An exposed phenylalanine on a helix, flanked by aliphatic side chains and lysines, marked the site where an antibody Fv was modelled against sterile alpha motif domain-containing protein 12-like from Clupeocephala. All structures and binding effects described here were predicted by computation, and none was measured.

Target sequence, possibly a single domain: MSLPKRVSLWTMEDVFDWVKEKHPYQKSVLQLAIVKHDISGPPLLMMGEHQLERMGVKGEHLQDILLDILRLRVQEKLENINIFSGEGFYSLLLKR

Starting Fv: VH: EVQLVESGGGLVQPGRSLRLSCTASGFTLSGEFMSWVRQAPGKGLEWVAEIIKNKNLYHTEYAESVKGRFTISRDDSKSIVYLQMNSLRTEDTALYYCTRDDIGEDDEGRLVYIGMGVWGKGTTVTVSS VL: DIQMTQSPSSVSASVGDRVTITCRASQSIGDNLNWYQQKPGKAPKLLIYAASSLLSGVPSRFSGSGSGTDFTLTISSLQPEDFASYFCQQTVGDPRTFGGGTKVEME

Modelled complex:
């Protein structure tokens, strides 16, 4: 189970746990690649097709992993919107 | 040249503790997946625990049968992997092996997971009243 | 946990025989299966990884096949040094479970 925190704050251990939960068929190669390339949350959010192929991800799993990374990007952007929405509301109140 | 040597086994009573050591030579422990695998007398192989650590990562995992009782750790300066075994039970009686995972690359430079390519000779733990 | 069922538990064979050992996973593991050889009093030795990839230095009489749930190790012509126990291992899940083993003994 990944920790209930923002993906941009994920450590390499959080990325390990995420891979184990979401992509068990690619776990061994992904975990080795994570260690080799020091992949924490921020680098994970930037991974694309080319990077995953170089890490040894097989073609039949590639789109599923890319989709899950996209979901993480969306999750991170939604957390940003929630933070800014709170500050925007507070800033509006202070103008008065 | 790559070698793993286990030590610390012995005869102990149930409920007691032992600490196993695995001394590594011919390679650097940092960034390597290391495991303990045990084999009860006349039985098959059972994965027990794994550890991988570098300056940015600390990861351990345990078999359910030992979780909460066993702790894998390591001392990189001494090139030793440890298995602290607490609250020992008779079913923990086994020959304990230390292993290292091997990785490779295909012709296109992609990482390939190989498996437990390096094994020690094992150290025997007997838990008996 | 992913259970690995290995059969037979033992086989009696003569030098020159073709020996086939099977391993079945309780769920699909793709090609994430290794085979190990263990001689009496020795540590296991990796023979085959990724179901069918032969490690360098392993004789070509050994071969592996299968994917998904059903896997086989074949020794095409048994040699005296091949009398040993053989174990499969899945490398997908934690724990990375082993099969119960197959002992190949002289008839």
């Amino acid at each position: 189970m990944s920790l209930p925190k923002r993906v941009s704050l994920w450590t390499m251990e959080d990325v390990f746990d995420w891979v184990k939960e979401k992509h068990p068929y690619q776990k061994s190669v992904l975990q080795l690649a994570i260690v080799k390339h020091d992949i924490s949350g921020p680098p994970l959010l930037m991974m694309g097709e080319h990077q995953l192929e170089r890490m040894g991800v097989k073609g039949e799993h590639l789109q599923d992993i890319l989709l899950d990374i996209l979901r993480l990007r969306v999750q991170e952007k939604l957390e940003n919107i929630n933070i800014f929405s709170g500050e925007g509301f507070y800033s509006l109140l202070l103008k008065r | 040249e790559v070698q793993l040597v286990e030590s610390g086994g012995g005869l102990v009573q149930p409920g007691r503790s032992l600490r196993l050591s695995c001394t590594a030579s011919g390679f650097t422990l940092s960034g390597e997946f290391m495991s303990w695998v045990r084999q009860a007398p006349g039985k098959g192989l059972e994965w027990v625990a794994e550890i991988i650590k570098n300056k940015n990562l600390y990861h351990t995992e345990y078999a359910e049968s030992v979780k909460g009782r066993f702790t894998i750790s390591r001392d990189d300066s001494k090139s030793i992997v440890y298995l602290q075994m607490n609250s020992l039970r008779t079913e923990d009686t086994a020959l304990y092996y230390c292993t290292r995972d091997d990785i490779g690359e295909d012709d296109e430079g992609r990482l390939v997971y190989i498996g437990m390519g390096v094994w020690g000779k094992g150290t025997t733990v007997t838990v008996s009243s | 946990d992913i259970q690995m069922t290995q059969s037979p538990s033992s086989v009696s064979a003569s030098v020159g025989d073709r020996v086939t050992i099977t391993c079945r996973a309780s769920q699909s593991i793709g090609d994430n299966l290794n085979w190990y050889q263990q001689k009496p009093g020795k540590a296991p030795k990796l023979l085959i990884y990724a179901a069918s990839s032969l490690l360098s230095g392993v004789p070509s009489r050994f071969s592996g096949s299968g994917s998904g749930t059903d896997f086989t190790l074949t020794i095409s012509s048994l040699q005296p040094e091949d009398f040993a126990s053989y174990f499969c291992q899945q490398t997908v899940g934690d724990p990375r479970t082993f099969g119960g083993g197959t002992k190949v003994e002289m008839e």

Binder residues are labelled VH or VL and unlabelled residues belong to the target, with numbering sequential along each chain. At the start, VH CDR-H1 and CDR-H2 surrounded that phenylalanine, Phe16, while CDR-H3 lay along the helix bearing Leu32. VL met the Pro24–Tyr25 loop and nearby lysines.

In the first trial, VH G31V was predicted to leave the stability of the complex about unchanged. The CDR-H1 glycine had only grazed Val35, whereas valine packed against it, and VH Asn54 gained hydrogen bonds to Asp38 and the Val35 backbone. VH Glu108 lost its backbone hydrogen bond to Arg54. The starting Fv remained the working design.

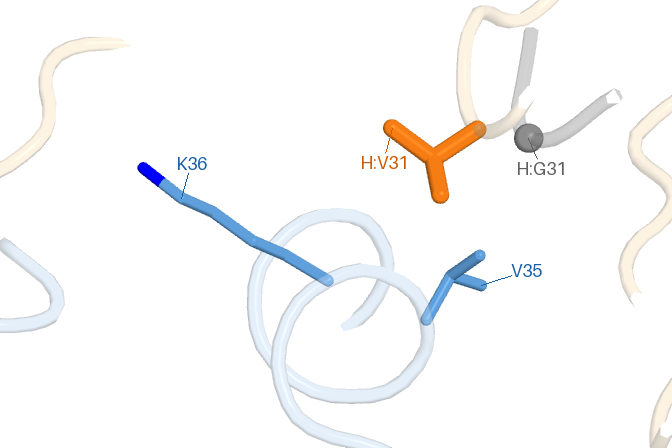
VH G31V beside Val35 and Lys36, with the old side chain gray, the new one orange and target residues blue. Throughout, dashed lines are the polar contacts of just the one model drawn; some don't hold up in repeat predictions, and the text doesn't count them.

The pair VH F33H and VL G93Y had no clear predicted effect. In CDR-H1, the more polar histidine gave up phenylalanine's packing against Phe16, Gln31 and Leu32, while the CDR-L3 tyrosine added contact with Pro24. Loss and gain may have cancelled, but neither edit was tested alone, and neither was kept.

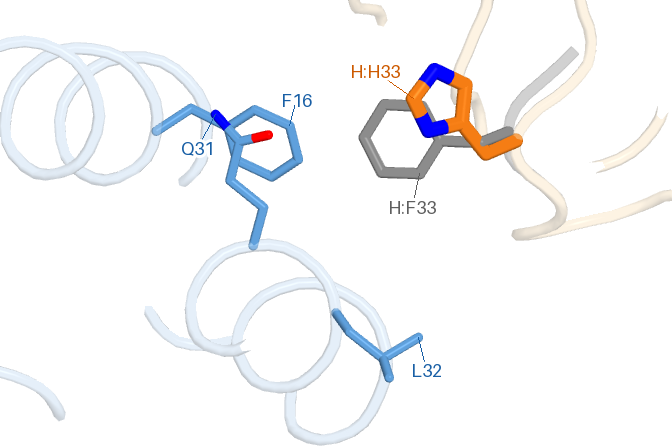
VH F33H with Phe16, Gln31 and Leu32.

VH E108W, in CDR-H3, was also neutral in the prediction. The backbone hydrogen bond to Arg54 disappeared and tryptophan found no lasting partner, suggesting that this position contributed little.

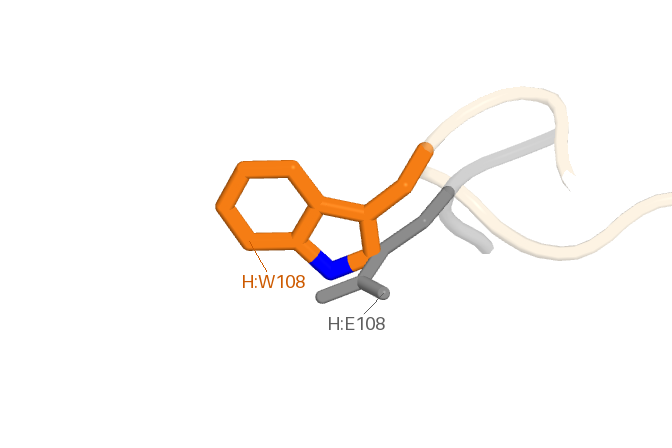
VH E108W, with no target residue near enough to show.

Predicted stability held level with VL S28M in CDR-L1. The serine's backbone had hydrogen-bonded to Tyr25, whereas methionine made no persistent contact, so that bond appeared dispensable.

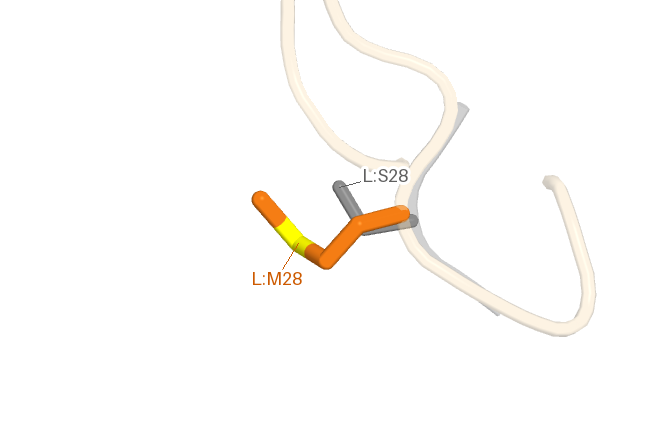
VL S28M, with the earlier binder superposed on the new pose and no target residue in range.

VL V92F was predicted neither to stabilize nor to destabilize the complex. This CDR-L3 valine had rested against Pro24 and Tyr25, and the larger ring kept only Tyr25. A new salt bridge from VH Glu50 to Lys27 and packing of VH His59 against Lys20 brought no net benefit.

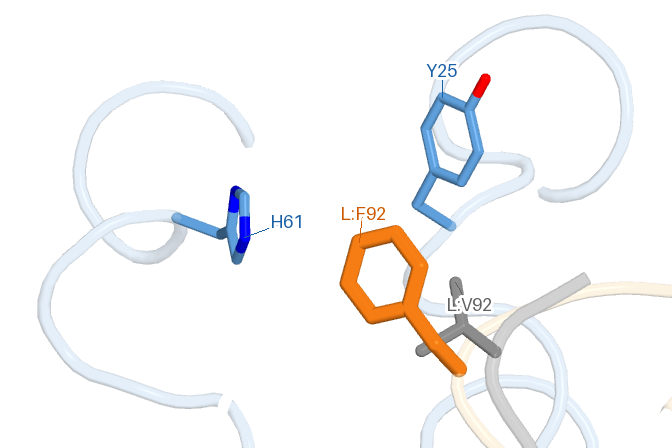
VL V92F near Tyr25 and His61, with the earlier binder superposed on the new pose.

VH Y113H likewise made little predicted difference. The CDR-H3 tyrosine had packed against Ser28 and Leu32, but histidine only brushed that helix, and VH Phe33 lost contact with Phe16. The contacts did not explain this tolerance.

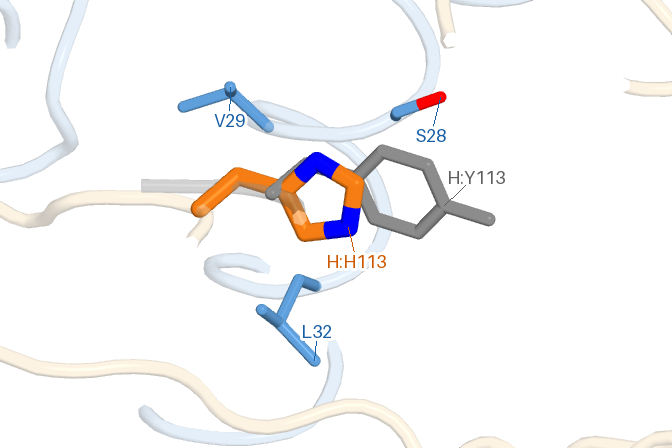
VH Y113H with Ser28, Val29 and Leu32.

VH I114L was predicted to stabilize the complex greatly, and this variant became the working design. Neither isomer made steady contact with the target from this CDR-H3 position. Elsewhere, VL Val92 gained a backbone hydrogen bond to Lys27, while VH Phe33 parted from Gln31 and VH Glu105 lost its salt bridge to Lys36. These shifts did not account for so large an effect. Removing the branch next to the backbone may have let the loop settle more favorably.

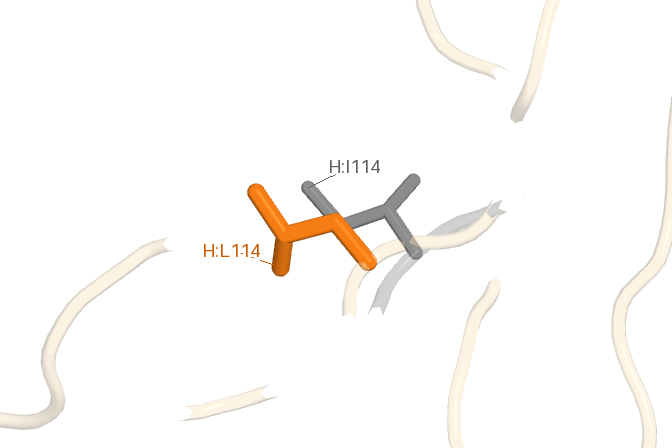
VH I114L, with no target residue close enough to draw.

On that background, VH D101K/R110K was predicted to destabilize the complex and was dropped. In CDR-H3, VH Lys110 packed against Glu53 and Arg54 where arginine had met Glu53, and position 101 had no steady target contact in either form. VH Tyr113 lost Val29, although VH Phe33 gained Gln31 and Val35. The charge reversal may have disturbed the loop, but the two edits could not be separated.

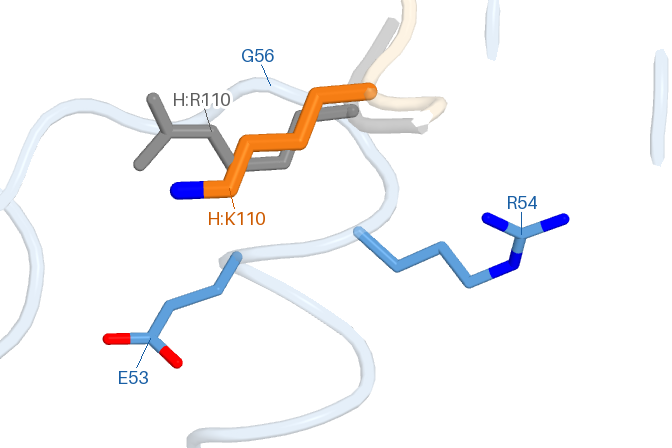
VH R110K with Glu53, Arg54 and Gly56.

VL V92Y/P95A left predicted stability much the same and was not retained. Tyrosine preserved the packing against Pro24 and Tyr25 but not the backbone hydrogen bond to Lys27, and VL position 95 still made no steady contact. VL Asp94 lost its salt bridge to Lys27 while keeping the one to Lys20.

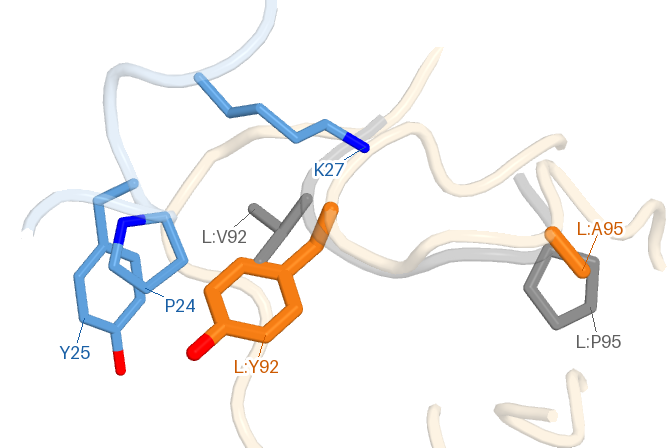
VL V92Y/P95A with Pro24, Tyr25 and Lys27.

The CDR-H3 edits VH V112P/Y113P were predicted to destabilize the complex. VH position 112 lost its light touch on Val29, and position 113 kept Ser28 and Val29 but lost Leu32. VH Leu111 also came away from Ala33 and Met55, and VL Thr91 lost its backbone hydrogen bond to Ser28. Consecutive prolines probably restricted the loop to a shape less suited to the helix.

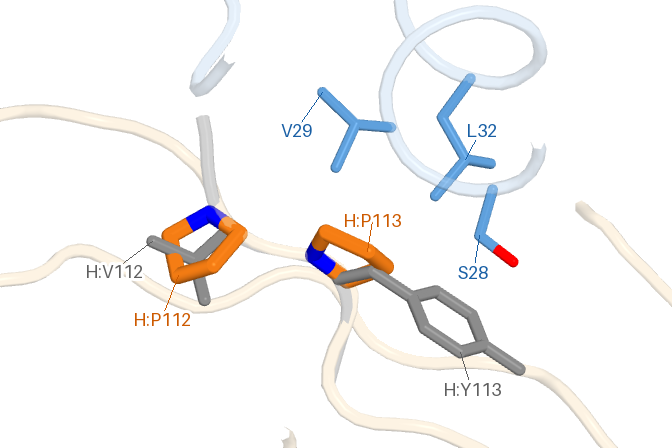
VH V112P/Y113P with Ser28, Val29 and Leu32.

VL D94T was predicted to destabilize the complex severely. The CDR-L3 aspartate had formed salt bridges with Lys20 and Lys27, whereas neutral threonine offered only a hydrogen bond to Lys27. Rearrangements nearby, including a new salt bridge from VH Glu61 to Lys27, did not compensate, implying a need for negative charge at this particular spot.

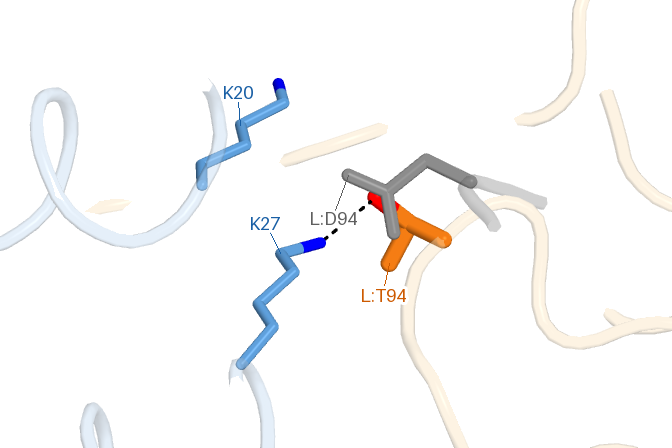
VL D94T with Lys20 and Lys27.

With VH V112I, predicted stability was essentially unchanged, and the working design stood. Both side chains merely skimmed Val29, so the extra carbon apparently found nothing to fill.

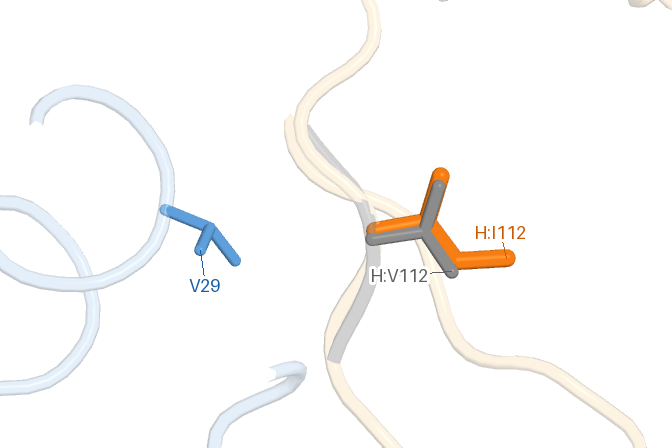
VH V112I beside Val29.

For VH I52M/N54M, the prediction was a large destabilization of the complex. In CDR-H2, position 52 kept Val35 but exchanged Phe16 for Leu32, while position 54 went from glancing contacts with Met12, Val35 and Asp38 to packing against Glu13 and Phe16. VH Asn56 and VH Leu57 both lost Met12, and the latter also lost Phe16. The longer side chains may have displaced the loop from this hydrophobic patch, though neither could be blamed alone.

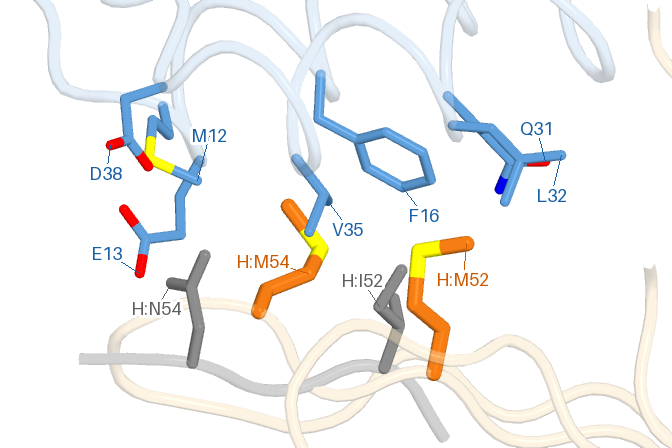
VH I52M/N54M with Met12, Glu13, Phe16, Leu32, Val35 and Asp38.

VH F33L/I103M was predicted to stabilize the complex, and both edits joined VH I114L in the working design. VH Leu33 kept Leu32 but no longer reached Phe16, and VH Met103 in CDR-H3 packed against Leu32 as isoleucine had. With no new partner gained, a better fit around Leu32 was a plausible cause, attributable only to the pair.

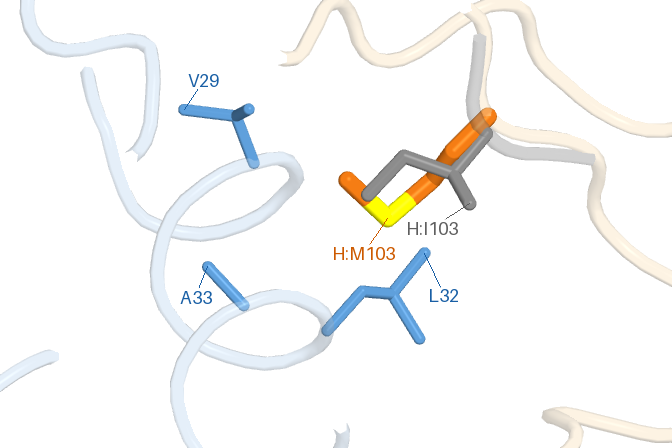
VH I103M with Val29, Leu32 and Ala33.

VH R110I was predicted to destabilize the complex and was set aside. Arginine had lain against Glu53 and Arg54, whereas isoleucine scarcely reached them or Gly56. A long, positively charged side chain probably suited the surface around acidic Glu53 better.

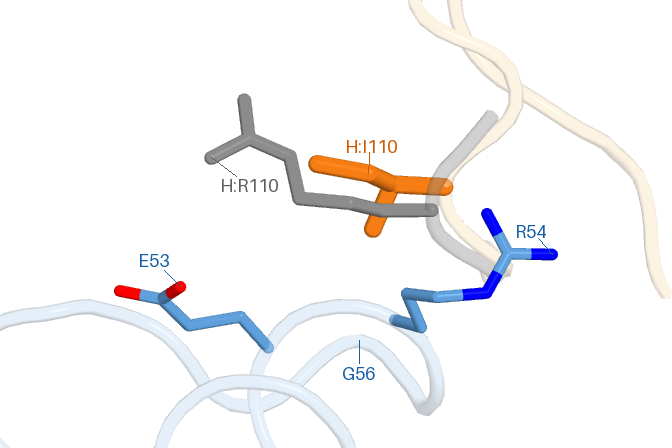
VH R110I with Glu53, Arg54 and Gly56.

VL N32W, in CDR-L1, was predicted to destabilize the complex strongly. Tryptophan retained asparagine's hydrogen bond to the Tyr25 backbone and added packing against Tyr25, Ser28 and Val29, so the contacts alone did not explain the result. The bulky ring may have crowded a space suited to a small polar residue.

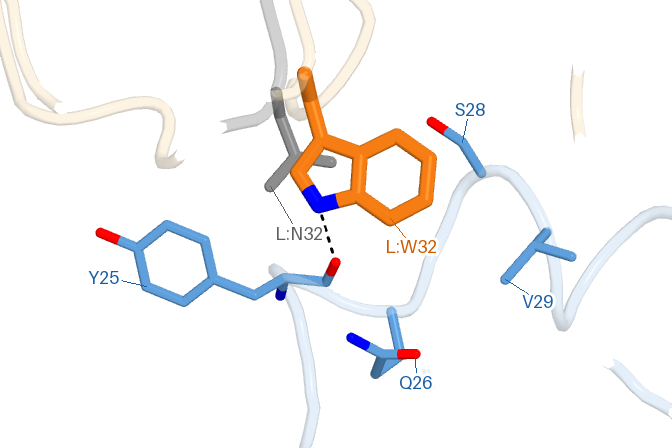
VL N32W with Tyr25, Gln26, Ser28 and Val29.

VH M103L was predicted to stabilize the complex and was carried forward. Leucine packed against Leu32 as methionine had, and VH Asn56 gained a hydrogen bond to Asp38. Less flexible than methionine and branched farther out than isoleucine, leucine may have fitted this helix face more readily.

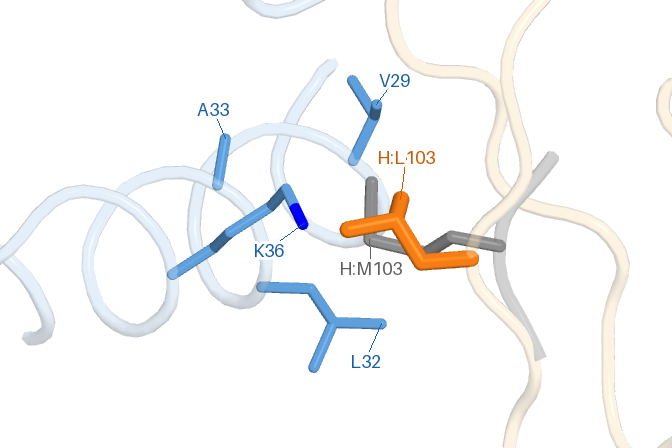
VH M103L with Val29, Leu32, Ala33 and Lys36.

The best design overall carried VH F33L/I103L/I114L with VL unchanged. It was predicted to form a far more stable complex than the starting Fv, and its interface was modelled with confidence.

Final Fv: VH: EVQLVESGGGLVQPGRSLRLSCTASGFTLSGELMSWVRQAPGKGLEWVAEIIKNKNLYHTEYAESVKGRFTISRDDSKSIVYLQMNSLRTEDTALYYCTRDDLGEDDEGRLVYLGMGVWGKGTTVTVSS VL: DIQMTQSPSSVSASVGDRVTITCRASQSIGDNLNWYQQKPGKAPKLLIYAASSLLSGVPSRFSGSGSGTDFTLTISSLQPEDFASYFCQQTVGDPRTFGGGTKVEME

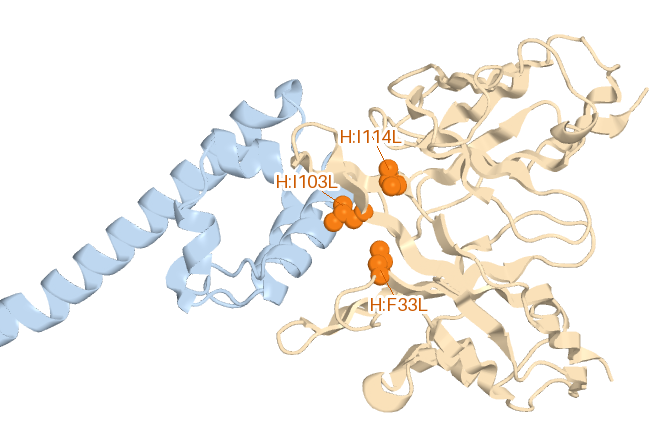
The final complex, with the target pale blue, the binder pale orange and side chains that differ from the start as orange spheres.

Taken together, the predictions favored aliphatic packing at the center of the site and complementary charge at its edges. Leucines at VH 33 and 103 met Leu32, VH Ile52 and VH Leu57 covered the Phe16 patch, and VH Leu111 lay against Ala33 and Met55. Leucine at VH 114 appeared to help indirectly. Among polar positions, the predictions favored an acid at VL 94 facing Lys20 and Lys27, arginine at VH 110 beside Glu53, and a compact hydrogen-bonding residue at VL 32. They disfavored removing those charges or placing tryptophan at VL 32, as well as paired methionines at VH 52 and 54, paired lysines at VH 101 and 110, and consecutive prolines at VH 112 and 113. Extra bulk at VH 31, VH 108 or VL 92 offered no predicted advantage.